# Nanobody recognition of an ankyrin repeat surface

A phenylalanine flanked by isoleucines marks a hydrophobic patch on the helices of an ankyrin repeat domain-containing protein from the Terrabacteria group. Polar and acidic residues border the patch, and together they formed the target site for a nanobody. Structures and outcomes alike were computed rather than measured, so every statement about binding is a prediction drawn from a modelled interface.

Target: MNNKKRYPVLHTEEEIIQRLCFLIINKNTAEFEYRLNQGIDPNIKVEGTPILMIASQFSLIDIEDKRAFEIVQLLLRYGANPLETDLTGKNAIDLLLTESEKEEKQLQSLFPSFIPYQKREILSHVI

Starting nanobody: EVQLVESGGGLVQAGGSLRLSCVASGIPLGSFILAWYRQPPGNERDWVATILSSVTKYADSVKGRFTVSRDNAKNTLYLQMNSLEPEDTATYYCWDQRNNIWGQGTLVTVSS

Predicted structure:
Amino acid sequence: MNNKKRYPVLHTEEEIIQRLCFLIINKNTAEFEYRLNQGIDPNIKVEGTPILMIASQFSLIDIEDKRAFEIVQLLLRYGANPLETDLTGKNAIDLLLTESEKEEKQLQSLFPSFIPYQKREILSHVI
Amino acid sequence: EVQLVESGGGLVQAGGSLRLSCVASGIPLGSFILAWYRQPPGNERDWVATILSSVTKYADSVKGRFTVSRDNAKNTLYLQMNSLEPEDTATYYCWDQRNNIWGQGTLVTVSS
């Protein structure tokens, strides 16, 4: 039971947002899953942007490190809605269909082994 | 159209400080992933620092000396560089991950 104390206790929404952003940047999937399991809302927004969109954008930067995409998978598993929109009216699906195709072409020119399976998994949660 | 413009570079003696700015236009900086990179003369571009919201991460070579921040009201990303070393000599670029847009860079020269 005491082994569970290694993670800081979070008291405010601002602390939660800061910690989740920290876990995304550092690709810490173990603590990210712990936080979701403790009941943190997987639909939380950071300055109006759903955290699913932030995690999705980040997962496209380093396609060889699966931990970034594992955070996207965790969010979807815990009930993140890929139709939630940011302040411009875009959602995670819109991002993948338009912005990701541009980034995908640029990434494929630099990393020819890039595989866009992330798009397929996110879309499977629309229904 | 999204544009990033860096400024604040120049010549400084070792041990000195500079503050770089990156002004964005065409899109609010908000919750986007933003980063500083640098390209030393004759070398590849190296990652320096990343900011997402208020959360930051630094390359080991600059940790404790450089601070990234942003001012959403001014749509500006900052890099405060302290205790500069000759090895910090480079062209510094800001990068917007969402649009994959780079600024044109600002040159920092640290003399011994």
């Amino acid at each position: 039971m005491n082994n569970k104390k290694r993670y800081p206790v979070l008291h405010t929404e601002e602390e939660i947002i800061q910690r989740l952003c920290f876990l995304i940047i550092n690709k810490n999937t173990a603590e990210f899953e712990y936080r979701l399991n403790q009941g943190i809302d997987p639909n939380i927004k950071v300055e109006g942007t759903p955290i699913l969109m932030i995690a999705s954008q980040f997962s496209l930067i380093d396609i060889e490190d699966k931990r970034a995409f594992e955070i996207v998978q965790l969010l979807l598993r815990y009930g993140a809605n890929p139709l939630e929109t940011d302040l411009t009216g875009k959602n995670a699906i819109d991002l993948l269909l338009t912005e990701s195709e541009k980034e995908e072409k640029q990434l494929q020119s630099l990393f020819p082994s890039f595989i866009p399976y992330q798009k397929r998994e996110i879309l499977s949660h629309v229904i | 159209e999204v544009q990033l413009v860096e400024s604040g570079g120049g010549l400084v003696q070792a041990g000195g400080s500079l503050r770089l700015s990156c002004v964005a236009s065409g899109i609010p900086l908000g919750s986007f992933i933003l980063a500083w990179y640098r390209q030393p003369p004759g070398n590849e571009r190296d990652w320096v620092a990343t900011i997402l919201s208020s959360v930051t991460k630094y390359a080991d070579s600059v940790k404790g000396r450089f601070t990234v921040s942003r001012d959403n009201a001014k749509n500006t990303l900052y890099l405060q560089m302290n205790s500069l070393e000759p090895e910090d000599t480079a062209t510094y670029y800001c990068w917007d991950q969402r649009n994959n847009i780079w600024g044109q860079g600002t040159l920092v020269t640290v003399s011994s």

Numbering runs sequentially along each chain and follows no antibody scheme. All mutations were in the binder, and each step began from the best design so far.

## CDR1, CDR3 and the polar border

The first step combined Pro28Thr and Ser31Gly in CDR1 with Gln97Arg in CDR3, and the modelled interaction got much stronger. Serine had hydrogen-bonded to target Thr49, whereas glycine used its backbone to bond with both Thr49 and Glu47. Arginine kept glutamine's contacts with target Gln57 and Ile61 and added Leu60, though a hydrogen bond to Glu103 disappeared. Position 28 made no lasting contact. All three mutations were carried forward, their separate contributions unknown.

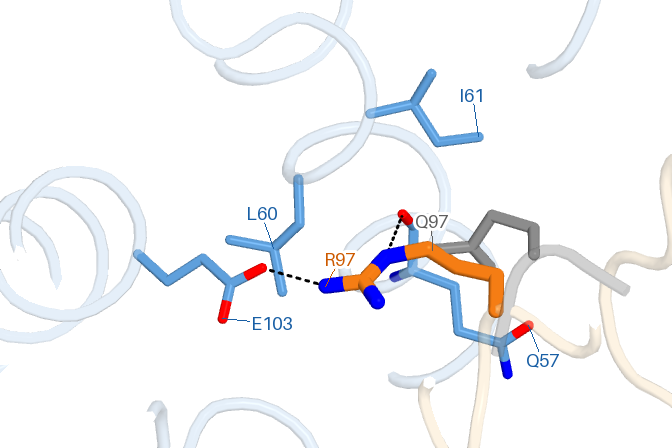
Gln97Arg beside target Gln57, Leu60, Ile61 and Glu103, with the old side chain gray, the new one orange and target residues blue. Throughout, dashed lines are the polar contacts of just the one model drawn; the text goes by what most predictions agree on, which may be fewer bonds.

With Leu29His and Gly31Arg in CDR1 and Lys57Ile in CDR2, the nanobody underperformed badly in silico. It could not be placed reliably on the target, so its contacts were unknown. Arginine may have been too bulky where glycine had approached target Glu47 and Thr49, but the other mutations could also have been responsible.

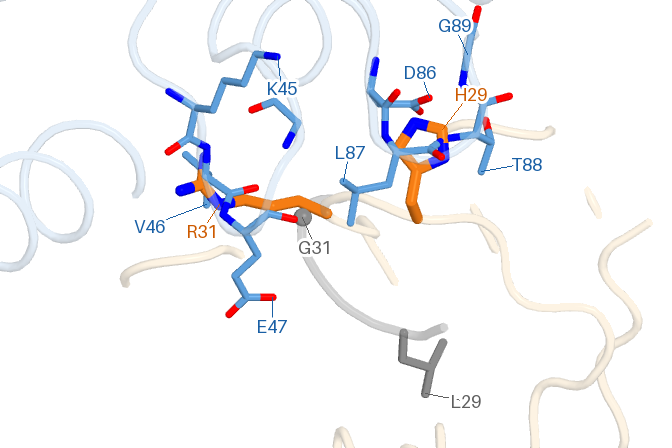
Gly31Arg and Leu29His laid onto the earlier pose, near target Glu47, Thr49, Asp86 and Leu87.

## CDR2 and its neighbouring loops

Pairing Leu29Phe in CDR1 with Ser53Ala in CDR2 gave a design expected to be a stronger binder, and both were kept. Alanine gave up serine's hydrogen bond to target Glu47 and only grazed Cys21 and Val46. Position 29 still had no steady partner, and binder Gly31 lost its bond to target Thr49. These contacts did not explain the gain.

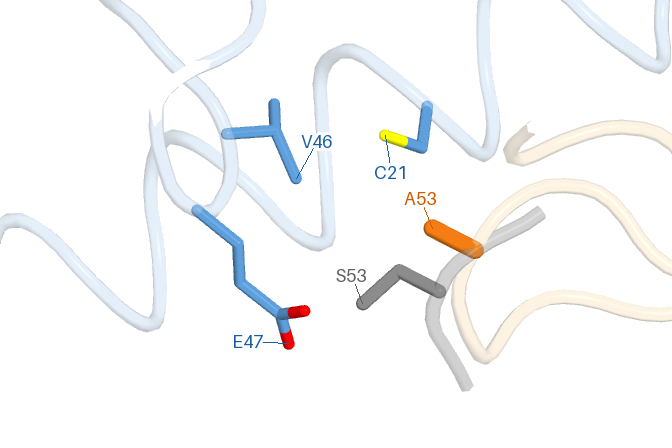
Ser53Ala beside target Cys21, Val46 and Glu47.

Thr50Ser in CDR2, together with Asn100Phe in CDR3, made the modelled interaction much weaker. Serine lacked the methyl group of threonine and lost its packing against target Ile25. Asparagine had only brushed target Glu99, while phenylalanine lay against Glu103, Gln106 and Leu107, and the binder's framework reached target Leu110 and Phe111. The wider footprint was evidently no guarantee of a better fit, and the pair was dropped.

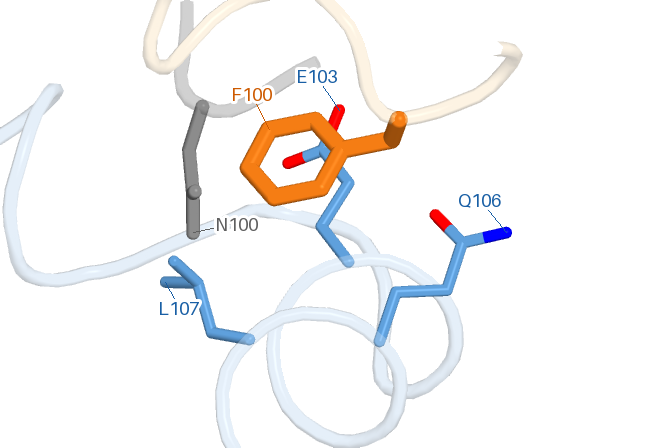
Asn100Phe near target Glu103, Gln106 and Leu107, with the old binder laid onto the new pose.

## From the hydrophobic patch to its acidic edge

Thr28Pro, Gly31Ser and Arg97Gln restored the starting residues at those positions, and the variant underperformed by a wide margin in silico. Proline met target Leu87, and serine contacted target Glu47 and Thr49. Binder Arg97, however, had by then formed a salt bridge with target Glu99, which neutral glutamine could not replace. Losing that charge was a plausible cause, though it was not tested alone here.

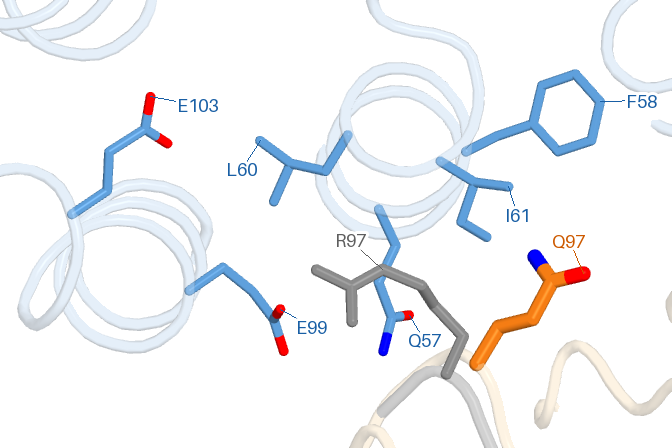
Arg97Gln among target Gln57, Ile61, Glu99 and Glu103.

The adjacent CDR1 mutations Phe32Ile and Ile33Gln weakened the modelled interaction. Phenylalanine had rested against target Val46, Glu47, Thr49 and Ile54, and the smaller isoleucine held none of them. At position 33, packing against target Gln57 and Phe58 gave way to glancing contact with Phe58 and Ile61. Either loss might have mattered, and neither mutation was retained.

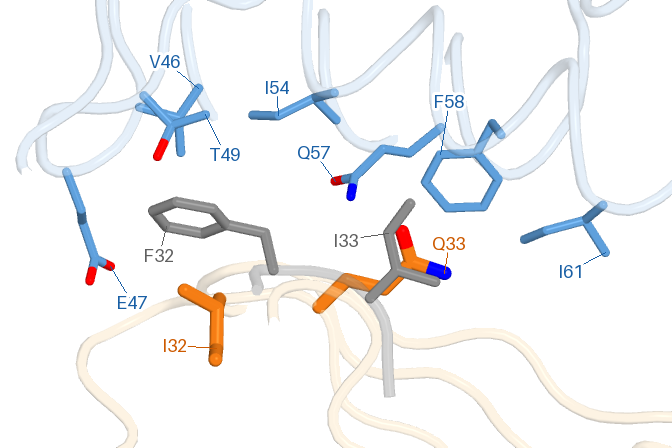
Phe32Ile and Ile33Gln facing target Val46, Thr49, Ile54, Gln57 and Phe58.

A design carrying Phe32Arg in CDR1 and Arg98Leu in CDR3 was expected to be a much weaker binder. The new Arg32 merely skimmed target Thr88. Binder Arg98 had made a salt bridge to target Asp86, a hydrogen bond to Thr88 and packing contacts with Gln57 and Leu95, of which leucine kept only Gln57. The bridge from binder Arg97 to target Glu99 also vanished, suggesting that CDR3 had lost its hold on the acidic edge.

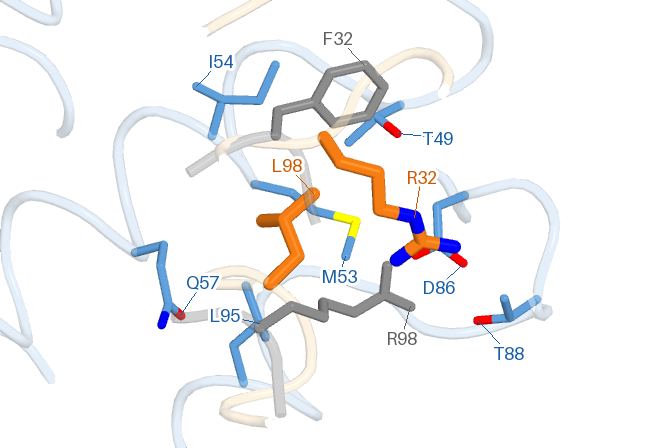
Arg98Leu and Phe32Arg near target Gln57, Asp86, Thr88 and Leu95.

When Ile33Asn in CDR1 accompanied Leu52Tyr in CDR2, the modelled interaction became far weaker. The pose shifted, with tyrosine leaving leucine's target partners Cys21, Ile24 and Ile25 and reaching Thr49, Met53 and Gln57. Asparagine hydrogen-bonded to target Gln57, but contacts with target Gln18, Phe22 and Ile61 were lost elsewhere. The large ring may not have fitted where leucine had sat.

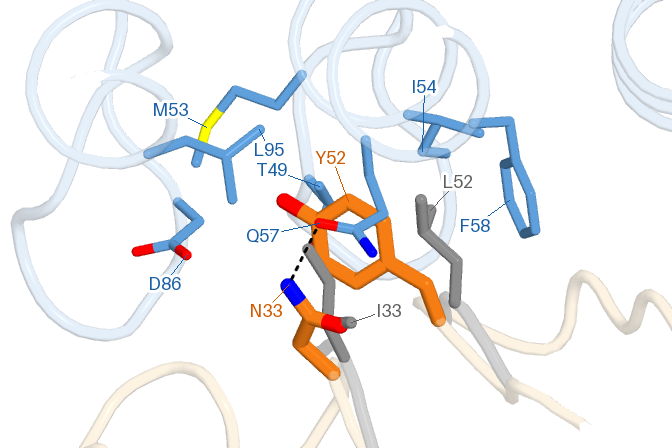
Leu52Tyr and Ile33Asn near target Met53, Ile54, Gln57 and Phe58, with the old binder laid onto the new pose.

Ile33Asn was then made alone and underperformed severely in silico, showing that it was costly even without the tyrosine. Asparagine still lay against target Phe58 but left Gln57, and CDR3 lost its links to target Glu99 and Thr88. A polar amide was probably a poor substitute for hydrocarbon against the aromatic ring.

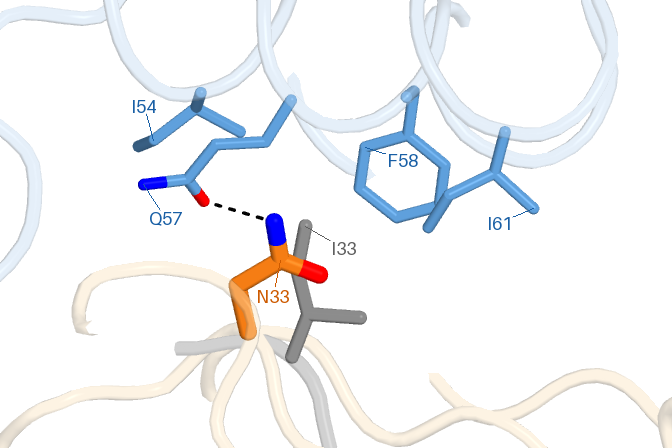
Ile33Asn beside target Ile54, Gln57, Phe58 and Ile61.

Thr56Trp in CDR2 and Arg98Ser in CDR3 produced a weaker modelled interaction. Tryptophan, despite its size, only brushed target Ile25, as threonine had. Serine hydrogen-bonded to target Gln57 but surrendered arginine's contacts with Asp86, Thr88 and Leu95, and binder Ser54 lost its bond to target Gln18. The loss of reach and charge at position 98 seemed the likelier cause.

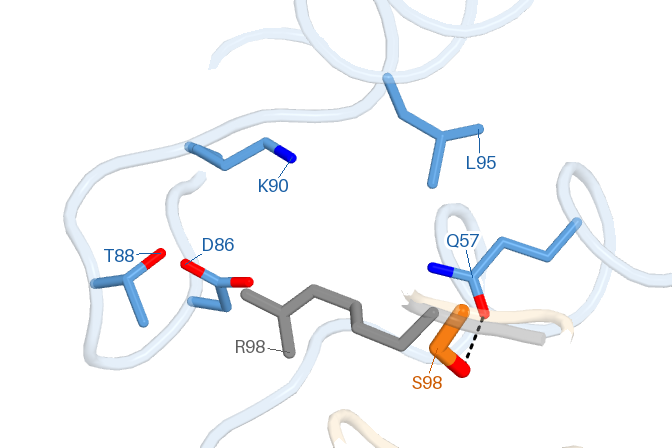
Arg98Ser near target Gln57, Asp86, Thr88 and Leu95.

The single CDR3 mutation Arg97His yielded a design expected to bind much more weakly. Histidine sat against target Gln57, Leu60 and Ile61, so packing survived, but the salt bridge to Glu99 did not. Like glutamine before it, the shorter and largely neutral histidine appeared unable to serve this acidic part of the target. Arginine stayed.

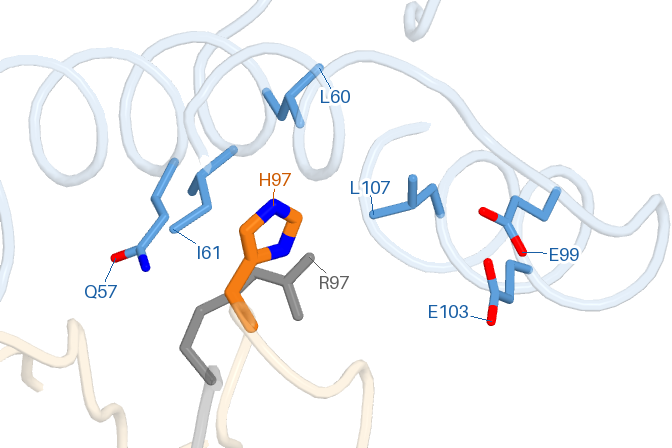
Arg97His among target Gln57, Leu60, Ile61, Glu99 and Glu103.

## CDR1 positions 32 and 33

Phe32Leu with Ile33Val kept both positions hydrophobic and underperformed in silico. Leucine found no stable partner, while valine made only light contact with target Ile54, Gln57 and Phe58. Binder Arg98 also lost its hydrogen bond to target Thr88. Hydrophobic character alone was apparently not enough.

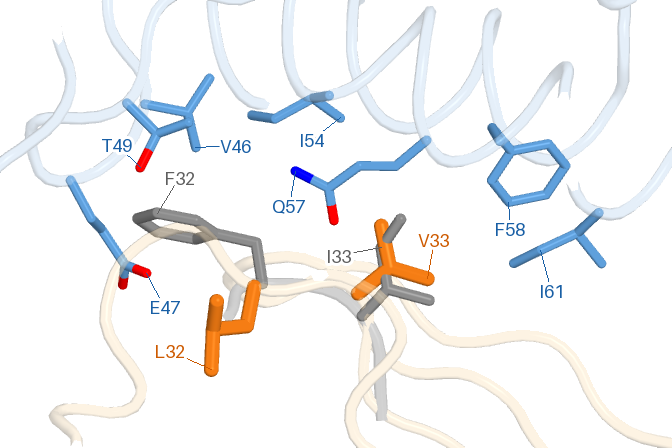
Ile33Val and Phe32Leu facing target Val46, Thr49, Ile54, Gln57 and Phe58.

Ile33Val by itself also weakened the modelled interaction. One carbon smaller than isoleucine, valine retained target Phe58 but no longer lay against Gln57. The full length of isoleucine seemed to matter, and it remained in place.

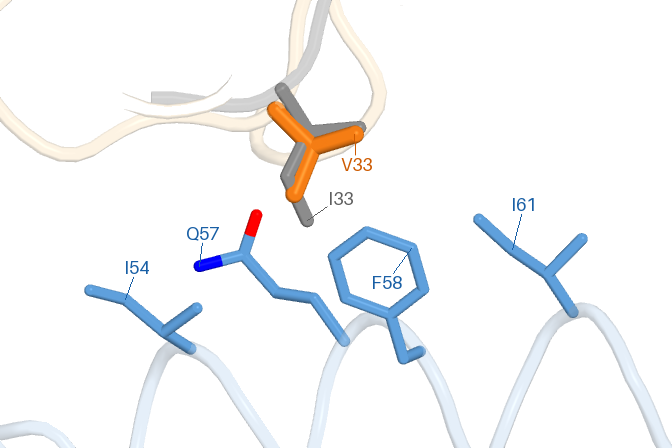
Ile33Val beside target Ile54, Gln57, Phe58 and Ile61.

Phe32Ser, joined by Lys57Arg in CDR2, left the modelled interaction about the same, and the pair was not adopted. Serine gave up the ring's packing and only grazed target Gln57, while arginine rested on target Ile25 as lysine had. New hydrogen bonds, from binder Gly31 to target Gln57 and from binder Arg98 to target Thr49 in place of Thr88, may have compensated. The ring looked less necessary than its contacts had implied.

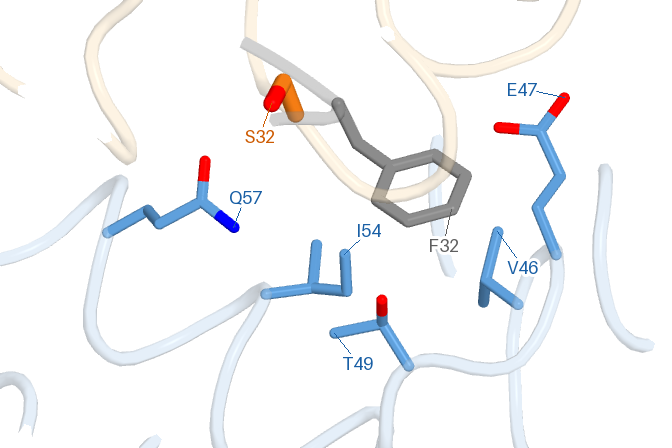
Phe32Ser near target Val46, Glu47, Thr49, Ile54 and Gln57.

Phe32Arg on its own outperformed the best design so far in silico and was carried forward. Arginine made only slight contact with target Thr88, but binder Gly31 regained its backbone bond to target Thr49. A positive charge near the target's acidic loops may have helped, although no salt bridge appeared and the contacts explained little. This step also pointed to Arg98Leu as the source of the earlier pair's large loss, since the two variants differed only there.

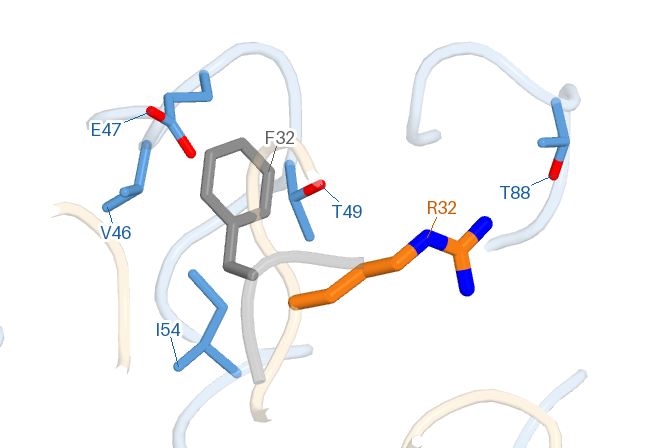
Phe32Arg near target Val46, Glu47, Thr49, Ile54 and Thr88.

## CDR2 along the helix bearing target Cys21

After Leu52Ile in CDR2 and Asn99Thr in CDR3, the modelled interaction got stronger, and both were retained. Isoleucine kept leucine's target partners Cys21, Ile25 and Ile54, while binder position 99 made no steady contact in either form. Binder Thr50 took over from Val55 against target Ile25, and binder Arg98 drew away from target Gln57. Subtle repacking around the differently branched side chain was possible, but neither mutation could be credited alone.

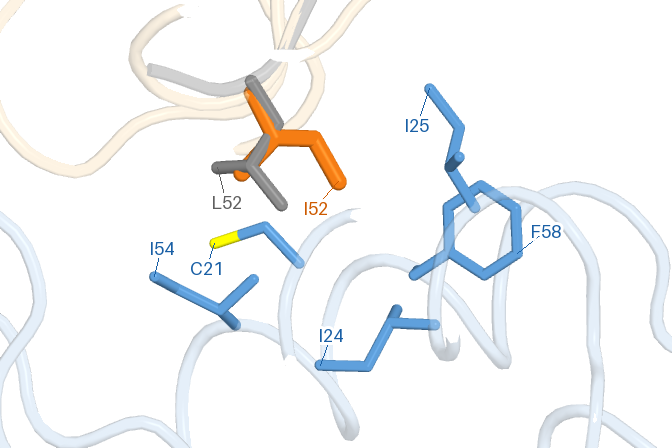
Leu52Ile among target Cys21, Ile24, Ile25, Ile54 and Phe58.

Val55Phe and Lys57Met, both in CDR2, gave what was expected to be a far weaker binder. Valine had nestled against target Gln18, Cys21 and Phe22, and lysine against target Ile25. No trustworthy arrangement emerged for the variant, so crowding by the larger ring remained a conjecture. The pair was discarded.

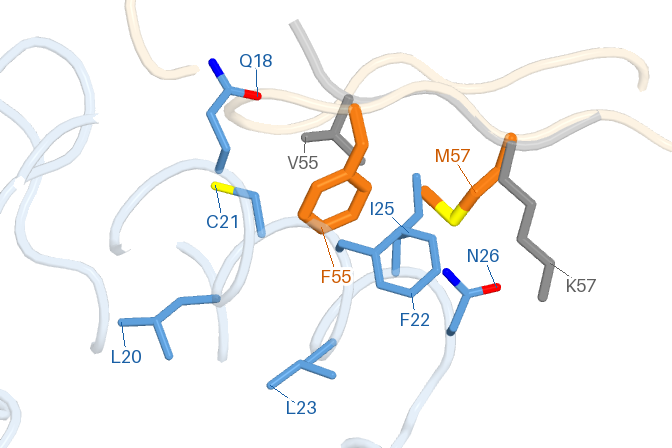
Val55Phe and Lys57Met laid onto the earlier pose, near target Gln18, Cys21, Phe22 and Ile25.

Ile33Tyr in CDR1 with Ala53His in CDR2 greatly underperformed in silico and was set aside. Where alanine had made little contact, histidine hydrogen-bonded to target Glu14 and Glu47 and lay against Ile17 and Val46. Tyrosine kept target Phe58 but exchanged Ile54 and Gln57 for Ile61, and binder Gly31 lost its bond to target Glu47. Disturbing CDR1 may have cost more than the new bonds returned.

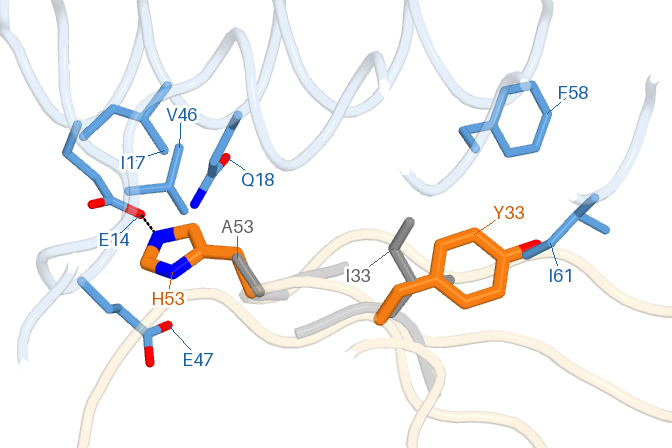
Ala53His and Ile33Tyr near target Glu14, Ile17, Glu47, Phe58 and Ile61.

## The interface as a whole

The best design overall carried Pro28Thr, Leu29Phe, Ser31Gly, Phe32Arg, Leu52Ile, Ser53Ala, Gln97Arg and Asn99Thr. Its interface was modelled with confidence, and it was expected to be a much stronger binder than the starting nanobody.

Final sequence: EVQLVESGGGLVQAGGSLRLSCVASGITFGGRILAWYRQPPGNERDWVATIIASVTKYADSVKGRFTVSRDNAKNTLYLQMNSLEPEDTATYYCWDRRTNIWGQGTLVTVSS

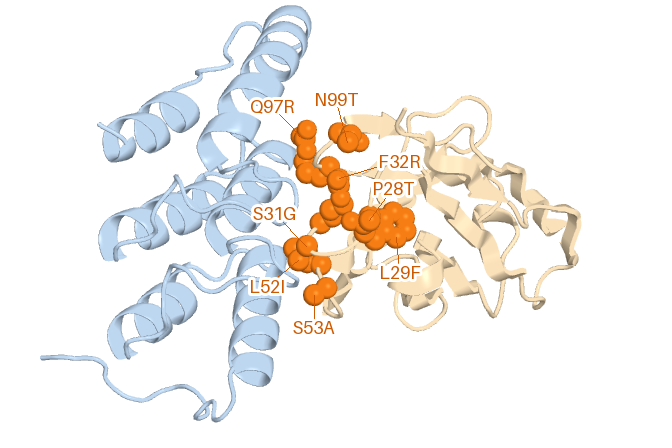
The final complex, with the target pale blue, the binder pale orange and side chains that differ from the start as orange spheres.

The predictions favored medium-sized aliphatic side chains at the centre: binder Ile33 against target Ile54, Gln57 and Phe58, binder Ile52 against target Cys21, Ile25 and Ile54, and binder Val55 against target Gln18, Cys21 and Phe22. At the acidic edge they favored long, positive side chains, with binder Arg97 reaching target Glu99 and Glu103 and binder Arg98 reaching target Asp86. In CDR1, the preferred design presented the backbone of Gly31 to target Glu47 and Thr49, and arginine did better than phenylalanine at position 32.

The predictions argued against shortening Ile33 or making it polar, and against removing either CDR3 arginine. Bulkier residues at binder positions 31, 52, 53, 55 and 100 also accompanied large predicted losses, though always alongside other mutations. Added contacts at the margins were no substitute for a close hydrophobic fit with paired charges beside it.